Scientist: The target is the head closure knob, with this sequence: MRYDKKICFVKKSSDPVYNEETGNYDEAEQHREWRSCLISDMGVEMMNFLFGTVESGAKTIALPGSVHIAYDYLEDEEGRRYKAELRQEARHDTIYQVKRLQ

The starting antibody Fv is: VH: EVQLVQSGAEVKKPGESLKISCKGSGYTFTDKQIHWVRQAPGQRLEWMGSIDPEDGTTAYNQKFKDRFVFSLDTSVSTAYLQISSLKAEDTAVYYCARLESLALSYWGQGTTVTVSS VL: DIQMTQSPSSVSASVGDRVTITCSASQGIEDFLNWYQQKPGKAPKLLIYHASTLHSGVPSRFSGSGSGTDFTLTISSLQPEDFATYYCQYSDSTKRTFGGGTKLEIK

Predicted complex (target, then binder):
């Protein structure tokens, strides 16, 4: 299996911090961890199982080996964010079934 | 062929506003984020931020959170950069570019903005 | 924030020369490094992403190498059309930092 894409596990490490000099909130610090993966469109049977309907933008992400990374959301190389709905241990892979995060 | 075509050069006075357009063609516009990059005369490239045409989500470099607004009209495959309350230091070339694989793979031709009294 | 330092700031070379441009990151960035070419009065053009992957349509005389903190762009046999400024860029999904550029002049 060719793992030709990358996915980022993003974990927020703090709440946004108010910056008195600018009057805006500075972004919270993030722990970001990139891993090689295969990304494909989620199958109709899996979409039906998870969502009860077809879900636009739903993906299946396969990573080699057993992956245990803490995260709040996943982000692809196109800058798009995903929420994992299901994590599966396969024989040689860890599989995340994900949908777009708004 | 993928193309990003920007609106023409602007000459403005301090305090005025402007809106730069960036029209994408040769691909499905909603598939790729549009990023904005500034280059002041003789200076390095400076990332301003991005907008995702799929859902309108924006991200701004902290330096550009004030006076700079990204927007879209997906019906005409166009992204916009609006700059309000122009200052002399806003004099620069402004580029739009398409994100792909964490890289800016295709760029508009640039819009030269001159702000002078 | 991660800072990107390019060297040299300028270089003069002849057609046919091998030219090497370096880029250093203030901390490890794995292979999240892009290279761009910019000619005077023109928009930048993507050359290389993921430190070493040639973008579609880029001549094979361009190559990139490195990982971690130290990266190199190499032009194996300089052509007249390669006169330009070259920028490296760290690009993570939330941060996109350009280097200061290296101006390549043809003798």
């Amino acid at each position: 299996m060719r793992y030709d894409k990358k996915i980022c596990f993003v974990k927020k490490s703090s709440d946004p911090v108010y910056n008195e000099e600018t009057g805006n909130y500075d972004e919270a610090e993030q722990h970001r961890e990139w891993r090689s993966c295969l990304i494909s469109d989620m199958g109709v049977e899996m979409m039906n199982f998870l969502f009860g309907t077809v879900e636009s933008g739903a993906k299946t992400i396969a990573l080699p080996g057993s992956v245990h990374i803490a995260y709040d959301y996943l982000e692809d190389e196109e800058g798009r964010r995903y929420k994992a709905e299901l994590r599966q241990e396969a024989r040689h892979d860890t599989i995340y079934q994900v949908k777009r995060l708004q | 062929e993928v193309q990003l075509v920007q609106s023409g050069a602007e000459v403005k006075k301090p305090g005025e506003s402007l809106k730069i357009s960036c029209k994408g063609s040769g691909y499905t516009f909603t598939d790729k984020q549009i990023h904005w990059v500034r280059q002041a005369p003789g200076q390095r490239l400076e990332w301003m931020g991005s907008i995702d045409p799929e859902d309108g989500t924006t991200a701004y470099n902290q330096k550009f959170k004030d006076r700079f607004v990204f927007s879209l009209d997906t019906s005409v495959s166009t992204a916009y950069l609006q700059i309000s309350s122009l200052k002399a230091e806003d004099t620069a070339v402004y580029y739009c570019a398409r994100l792909e694989s964490l890289a800016l793979s295709y760029w508009g031709q640039g819009t030269t903005v001159t702000v002078s009294s | 924030d991660i800072q990107m330092t390019q060297s040299p700031s300028s270089v003069s070379a002849s057609v046919g020369d091998r030219v090497t441009i370096t880029c250093s990151a203030s901390q490890g960035i794995e292979d999240f490094l892009n290279w761009y070419q910019q000619k005077p009065g023109k928009a930048p053009k993507l050359l290389i992403y993921h430190a070493s992957t040639l973008h579609s349509g880029v001549p094979s005389r361009f190559s990139g190498s490195g990982s971690g903190t130290d990266f190199t762009l190499t032009i194996s046999s300089l052509q007249p059309e390669d006169f330009a400024t070259y920028y490296c860029q760290y690009s993570d999904s939330t941060k996109r930092t350009f280097g200061g550029g290296t101006k390549l002049e043809i003798k």

Colleague: All structures and binding effects here are computed estimates that still await experimental confirmation.

Scientist: Numbering sequentially along each chain, is predicted binding enhanced by the heavy Q33N variant?

Colleague: No, diminished. Heavy Q33 lies against target G79 and hydrogen-bonds to the backbone of target E78 and G79. Asparagine keeps the amide but is one carbon shorter, so it may fall short of that backbone. The variant has no reliable pose to confirm this.

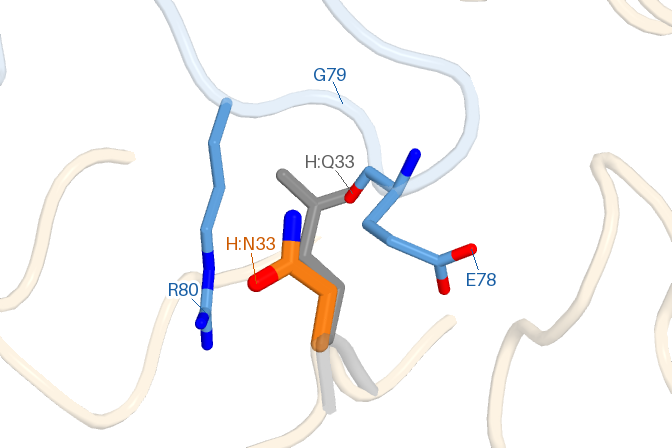
Heavy Q33N laid onto the earlier pose near target E78, G79 and R80, with the old side chain gray, the new one orange and target residues blue. Here and below, any dashes link polar atoms that lie close in one sampled model; some don't hold up in repeat predictions, and the text doesn't count them.

Scientist: With light F32Y, is modelled binding tightened or loosened?

Colleague: Loosened, by the look of it. Light F32, in CDR-L1, rests against target K6 and W34. Tyrosine adds only a hydroxyl, yet the placement of the antibody becomes uncertain. Perhaps there is little room for a longer, more polar ring.

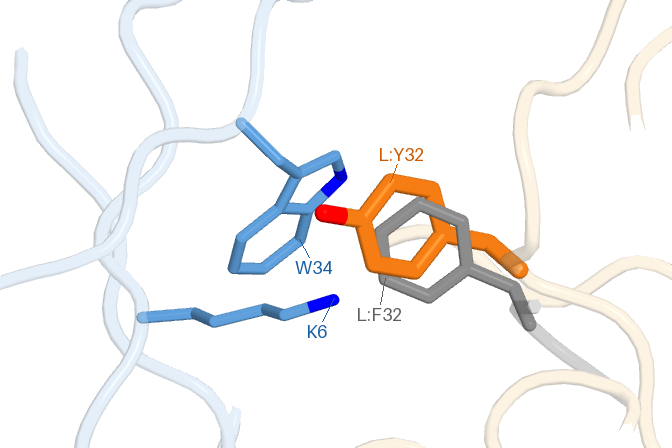
Light F32Y beside target K6 and W34.

Scientist: What's the predicted verdict on light D31F?

Colleague: Neutral, with binding about unchanged. Light D31 forms a salt bridge with target K6, while phenylalanine finds no lasting contact. That bridge therefore seems dispensable here, and the design keeps its aspartate.

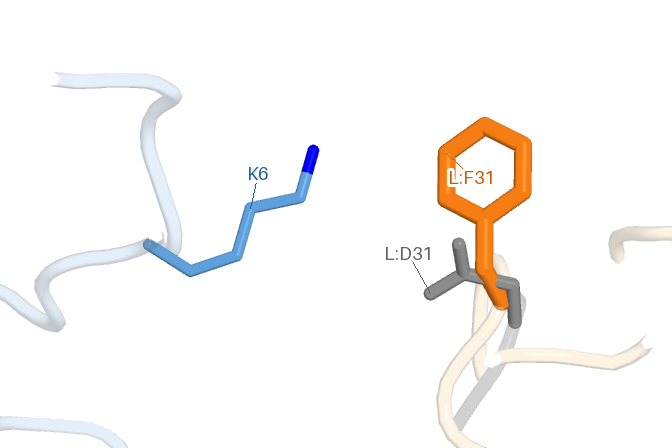
Light D31F beside target K6.

Scientist: Might the light F32I variant be expected to bind more poorly?

Colleague: No; it should bind better, and it becomes the best design so far. Isoleucine gives up the contact with target K6 but stays against W34. Light H50 now packs against K6, and light D92 both packs against and hydrogen-bonds to W34, although heavy Q33 loses its bond to target G79. A smaller hydrophobic side chain may let its neighbours settle closer, which would also fit the tyrosine result.

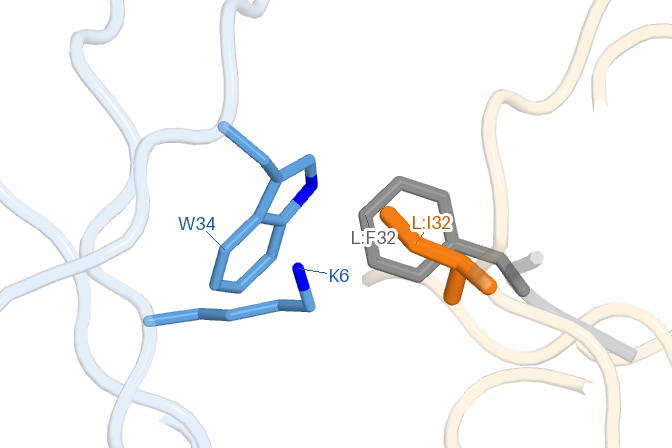
Light F32I beside target K6 and W34.

Scientist: Statement: heavy D31Q/D55H with light H50Q would impair recognition. True?

Colleague: True, predicted recognition is badly impaired. Light Q50 keeps the histidine's hydrogen bond to target E77 but not its packing against K6. Heavy position 55 only grazes target Q102 either way. Heavy Q31 loses the backbone hydrogen bond to target R80, and heavy T30, D52 and E54 lose contacts with that arginine too, while heavy K32 sits near its like charge. The weakened hold on R80 may matter, but no single mutation can be blamed.

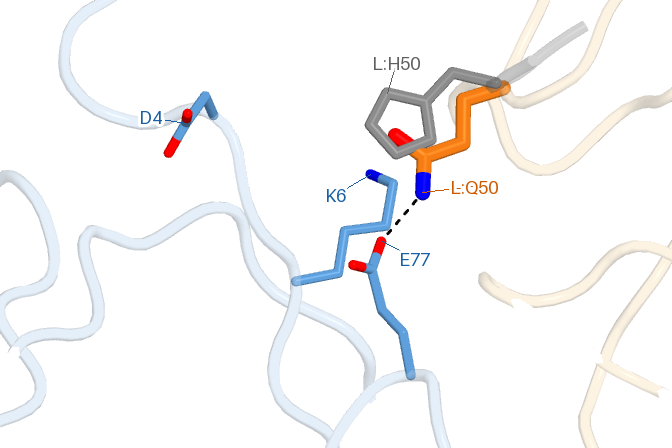
Light H50Q near target D4, K6 and E77.

Scientist: If we make heavy E100S/L102K with light S93Q, do we lose affinity?

Colleague: Yes, predicted affinity falls steeply, and no dependable pose emerges. Heavy E100 and light S93 make only glancing contacts beforehand. Heavy L102, in CDR-H3, packs against target W34 and E77 and shares a backbone hydrogen bond with E77. Putting a charge in that leucine's place is a plausible cause, though it isn't tested alone.

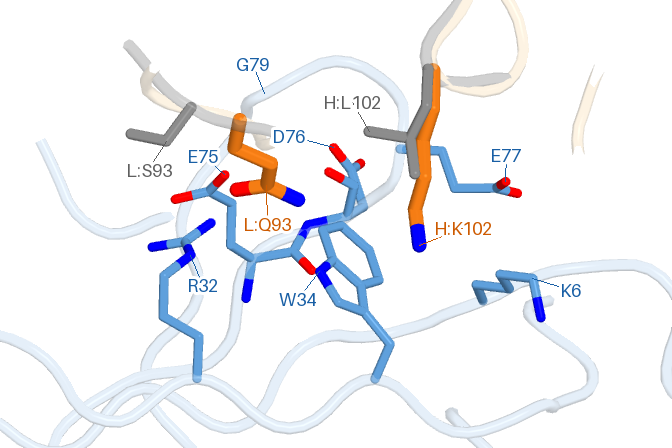
Heavy L102K and light S93Q laid onto the earlier pose, near target R32, W34, E75 and E77.

Scientist: Does heavy K32N/E54P/L102Y enhance modelled binding?

Colleague: No, it is greatly diminished, with no trustworthy pose. Heavy K32 has little contact to lose at this point. Proline, however, cannot reproduce the salt bridges from heavy E54 to target R80 and R100, and it constrains the CDR-H2 backbone. Tyrosine may also be too bulky where heavy L102 meets target W34.

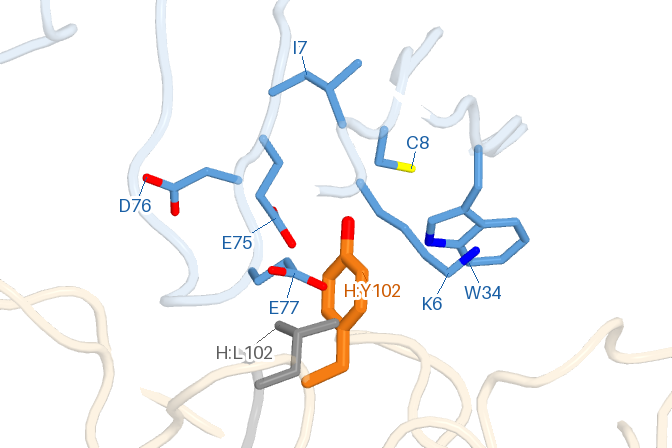
Heavy L102Y near target K6, W34 and E77.

Scientist: With heavy L102T and light E30Y/D31N, is predicted binding tightened or loosened?

Colleague: Much loosened, it appears, and the binding mode is unresolved. Light E30 only brushes target W34 and R35, and the bridge from light D31 to target K6 already looks expendable. Suspicion falls on heavy T102, which offers less hydrophobic surface than leucine, though the new light tyrosine could contribute.

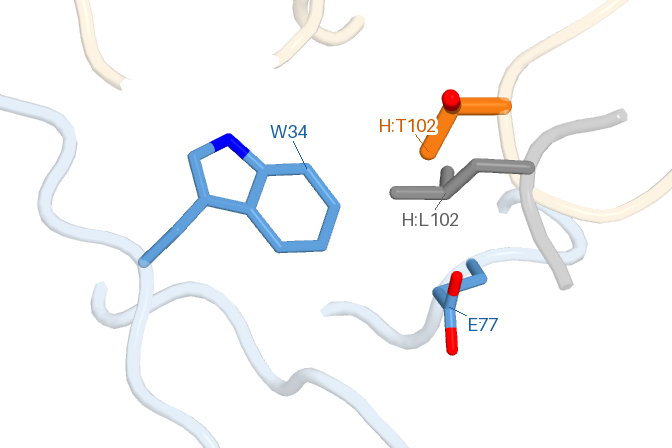
Heavy L102T beside target W34 and E77.

Scientist: What's the computed verdict on heavy L99R?

Colleague: Strongly unfavourable, with much weaker binding. Heavy L99, in CDR-H3, packs against target E78. Arginine might seem a natural partner for glutamate, but the variant finds no convincing pose. This spot probably needs a compact nonpolar side chain against the glutamate's carbon stem.

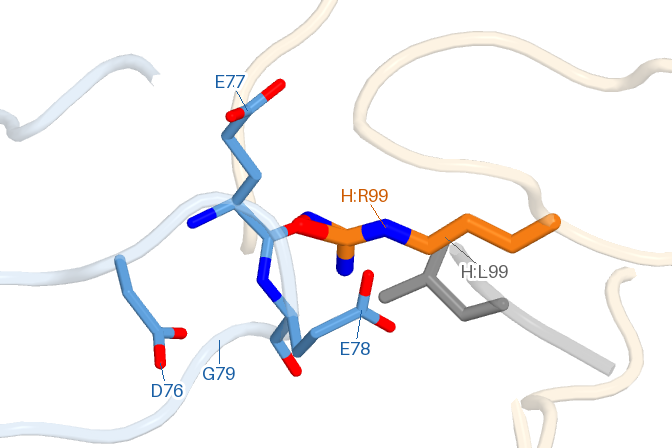
Heavy L99R near target D76, E77, E78 and G79.

Scientist: Might heavy D52A/S101D/L102H be expected to bind more poorly?

Colleague: Yes, far poorer binding is expected, and the pose is uncertain. Alanine removes the salt bridge from heavy D52 to target R80. Heavy S101 bonds through its backbone to target E78, so aspartate there would bring negative charge to an acidic loop. Histidine also replaces the nonpolar heavy L102 against target W34. Any of these could hurt.

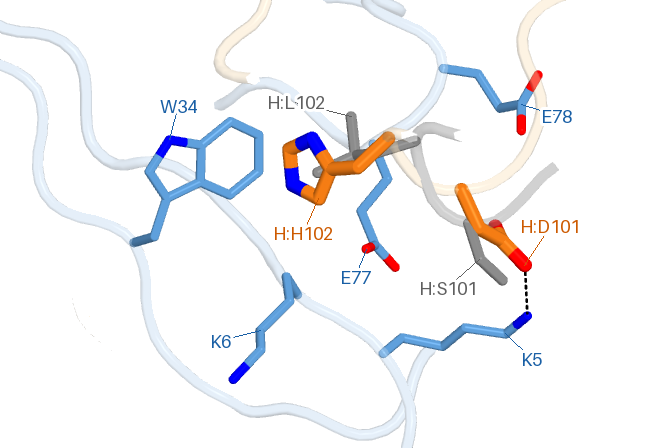
Heavy S101D and L102H near target W34, E77 and E78.

Scientist: Statement: heavy S101R would impair recognition. True?

Colleague: Not true; recognition is predicted to improve, and this is now the best design so far, with light I32 retained. Arginine keeps the serine's backbone hydrogen bond to target E78. It adds a salt bridge to target E77, packing against K5 and E77, and a hydrogen bond to the backbone of D4. Unlike heavy position 99, this one seems to give a long, positive side chain room to reach its partners.

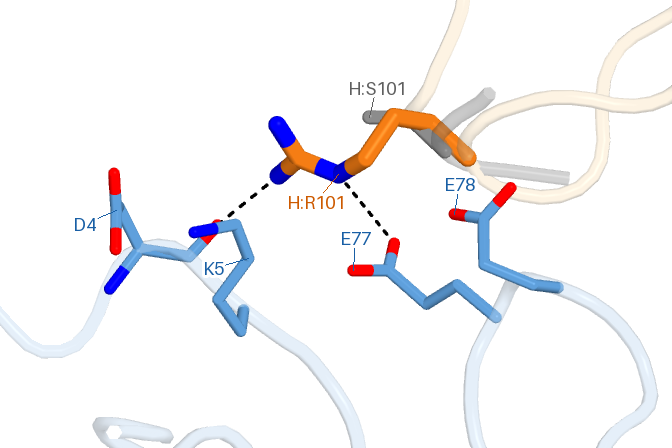
Heavy S101R among target D4, K5, E77 and E78.

Scientist: If we make heavy E54H, do we lose affinity?

Colleague: No, predicted affinity is about the same, so the best design so far stays. Histidine trades the glutamate's salt bridges to target R80 and R100, and its packing on R80, for packing against R100. Heavy T30 and D52 also let go of R80. Heavy K32 loses a salt bridge to target E78 and ends up near the positive R80. The contacts don't readily explain why so many losses cost so little.

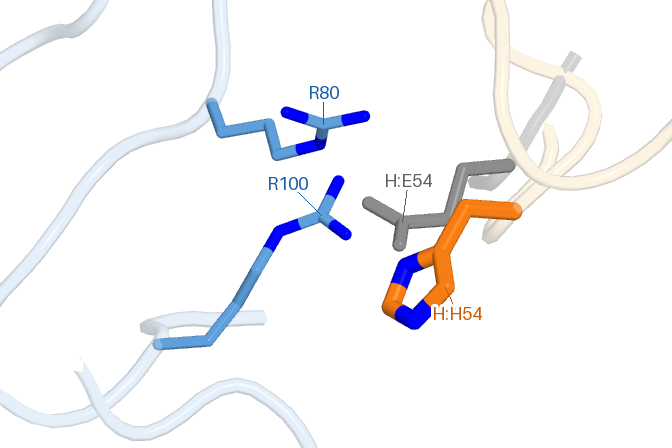
Heavy E54H beside target R80 and R100.

Scientist: Is computed binding enhanced by light D92W?

Colleague: No, sharply diminished. Light D92, in CDR-L3, packs against target R32 and W34, forming a salt bridge with the first and a hydrogen bond with the second. Tryptophan removes the charge and adds much bulk, and no credible pose remains. Aspartate seems to suit this site despite lying near the negative target E75.

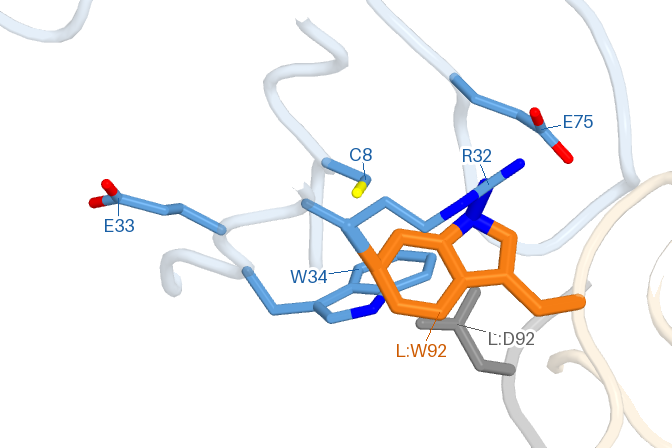
Light D92W near target R32, W34 and E75.

Scientist: With heavy K32F/E54H and light S93A, is predicted binding tightened or loosened?

Colleague: Tightened, by the look of it, so all three carry forward into the best design so far. Heavy F32 packs against target E78 in place of the lysine's salt bridge, and heavy H54 lies against target R100 and Q102. Light A93 swaps a hydrogen bond to target R32 for packing. Heavy T30 and D52 again release target R80, and heavy R101 loses its packing on target K5.

Since heavy E54H alone is neutral, the gain presumably needs one or both of the other mutations. Phenylalanine may help by removing the positive charge that E54H alone leaves near R80.

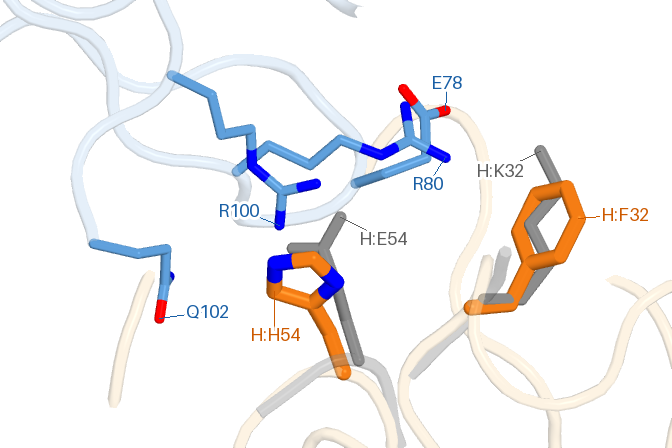
Heavy K32F and E54H near target E78, R80, R100 and Q102.

Scientist: What's the modelled verdict on heavy E100Q with light D31E/D92L?

Colleague: Very unfavourable: binding is far weaker and the pose moves. Heavy position 100 stays marginal, and light E31 fails to keep the salt bridge to target K6. Light L92 loses target R32 and merely skims W34. Heavy R101 gains contacts with target K5 and E77, apparently too little to compensate. Losing light D92 is the likeliest cause, though the mutations aren't separated.

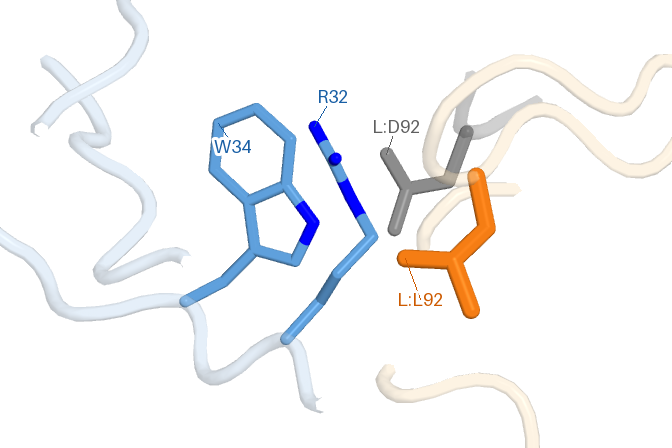
Light D92L beside target R32 and W34.

Scientist: Might light D92Y be expected to bind more poorly?

Colleague: Yes, poorer binding is expected. Tyrosine still packs against target W34 and makes a backbone hydrogen bond to it, but the salt bridge to target R32 goes, as does the packing of light A93 on R32. Heavy D55 gains a bridge to target R81, and light I32 reaches target K6, without making up the loss. Every replacement at light position 92 is larger and uncharged, so both size and charge may matter.

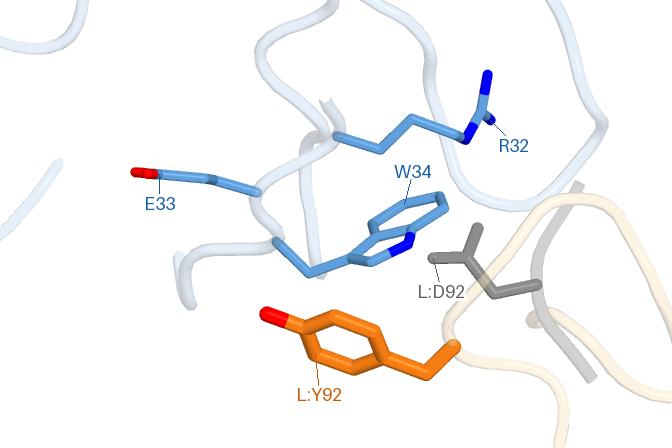
Light D92Y near target R32, E33 and W34, with the old binder laid onto the new pose.

Scientist: Which design is best overall?

Colleague: The one with heavy K32F/E54H/S101R and light F32I/S93A. It has a confidently modelled interface and is predicted to bind far better than the start: VH: EVQLVQSGAEVKKPGESLKISCKGSGYTFTDFQIHWVRQAPGQRLEWMGSIDPHDGTTAYNQKFKDRFVFSLDTSVSTAYLQISSLKAEDTAVYYCARLERLALSYWGQGTTVTVSS VL: DIQMTQSPSSVSASVGDRVTITCSASQGIEDILNWYQQKPGKAPKLLIYHASTLHSGVPSRFSGSGSGTDFTLTISSLQPEDFATYYCQYSDATKRTFGGGTKLEIK

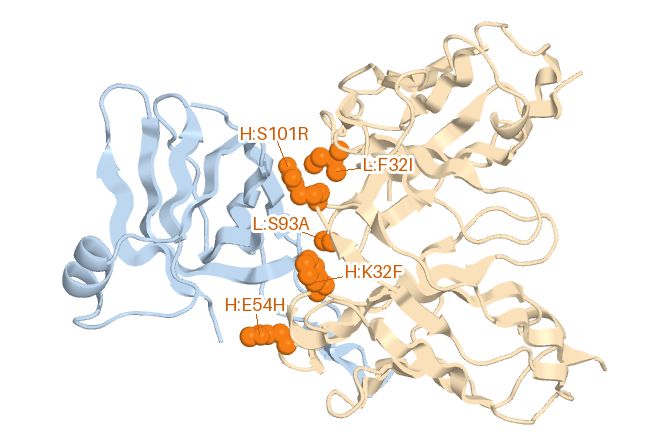
The whole final complex, with the target pale blue, the binder pale orange and side chains that differ from the start as orange spheres.

Scientist: What does this target want from a binder?

Colleague: The predictions favour a grip on two neighbouring features, the acidic E77 and E78 loop and the strand bearing R32 and W34. At the loop, they favour arginine at heavy 101 to pair with E77, and leucine at heavy 99 against E78. Leucine at heavy 102 spans E77 and W34; every variant replacing it fares far worse, though always alongside other mutations.

At the strand, they favour a compact hydrophobic isoleucine at light 32 against W34, and a small, acidic aspartate at light 92 to engage both R32 and W34. Heavy F32, heavy H54 and light A93 add packing around these sites and are supported as a set. Light H50 touches target K6 and E77, while the salt bridges from light D31 and heavy E54 appear optional.

The predictions argue against shortening heavy Q33, putting arginine at heavy 99 or tyrosine at light 32, and trading light D92 for a large, uncharged side chain.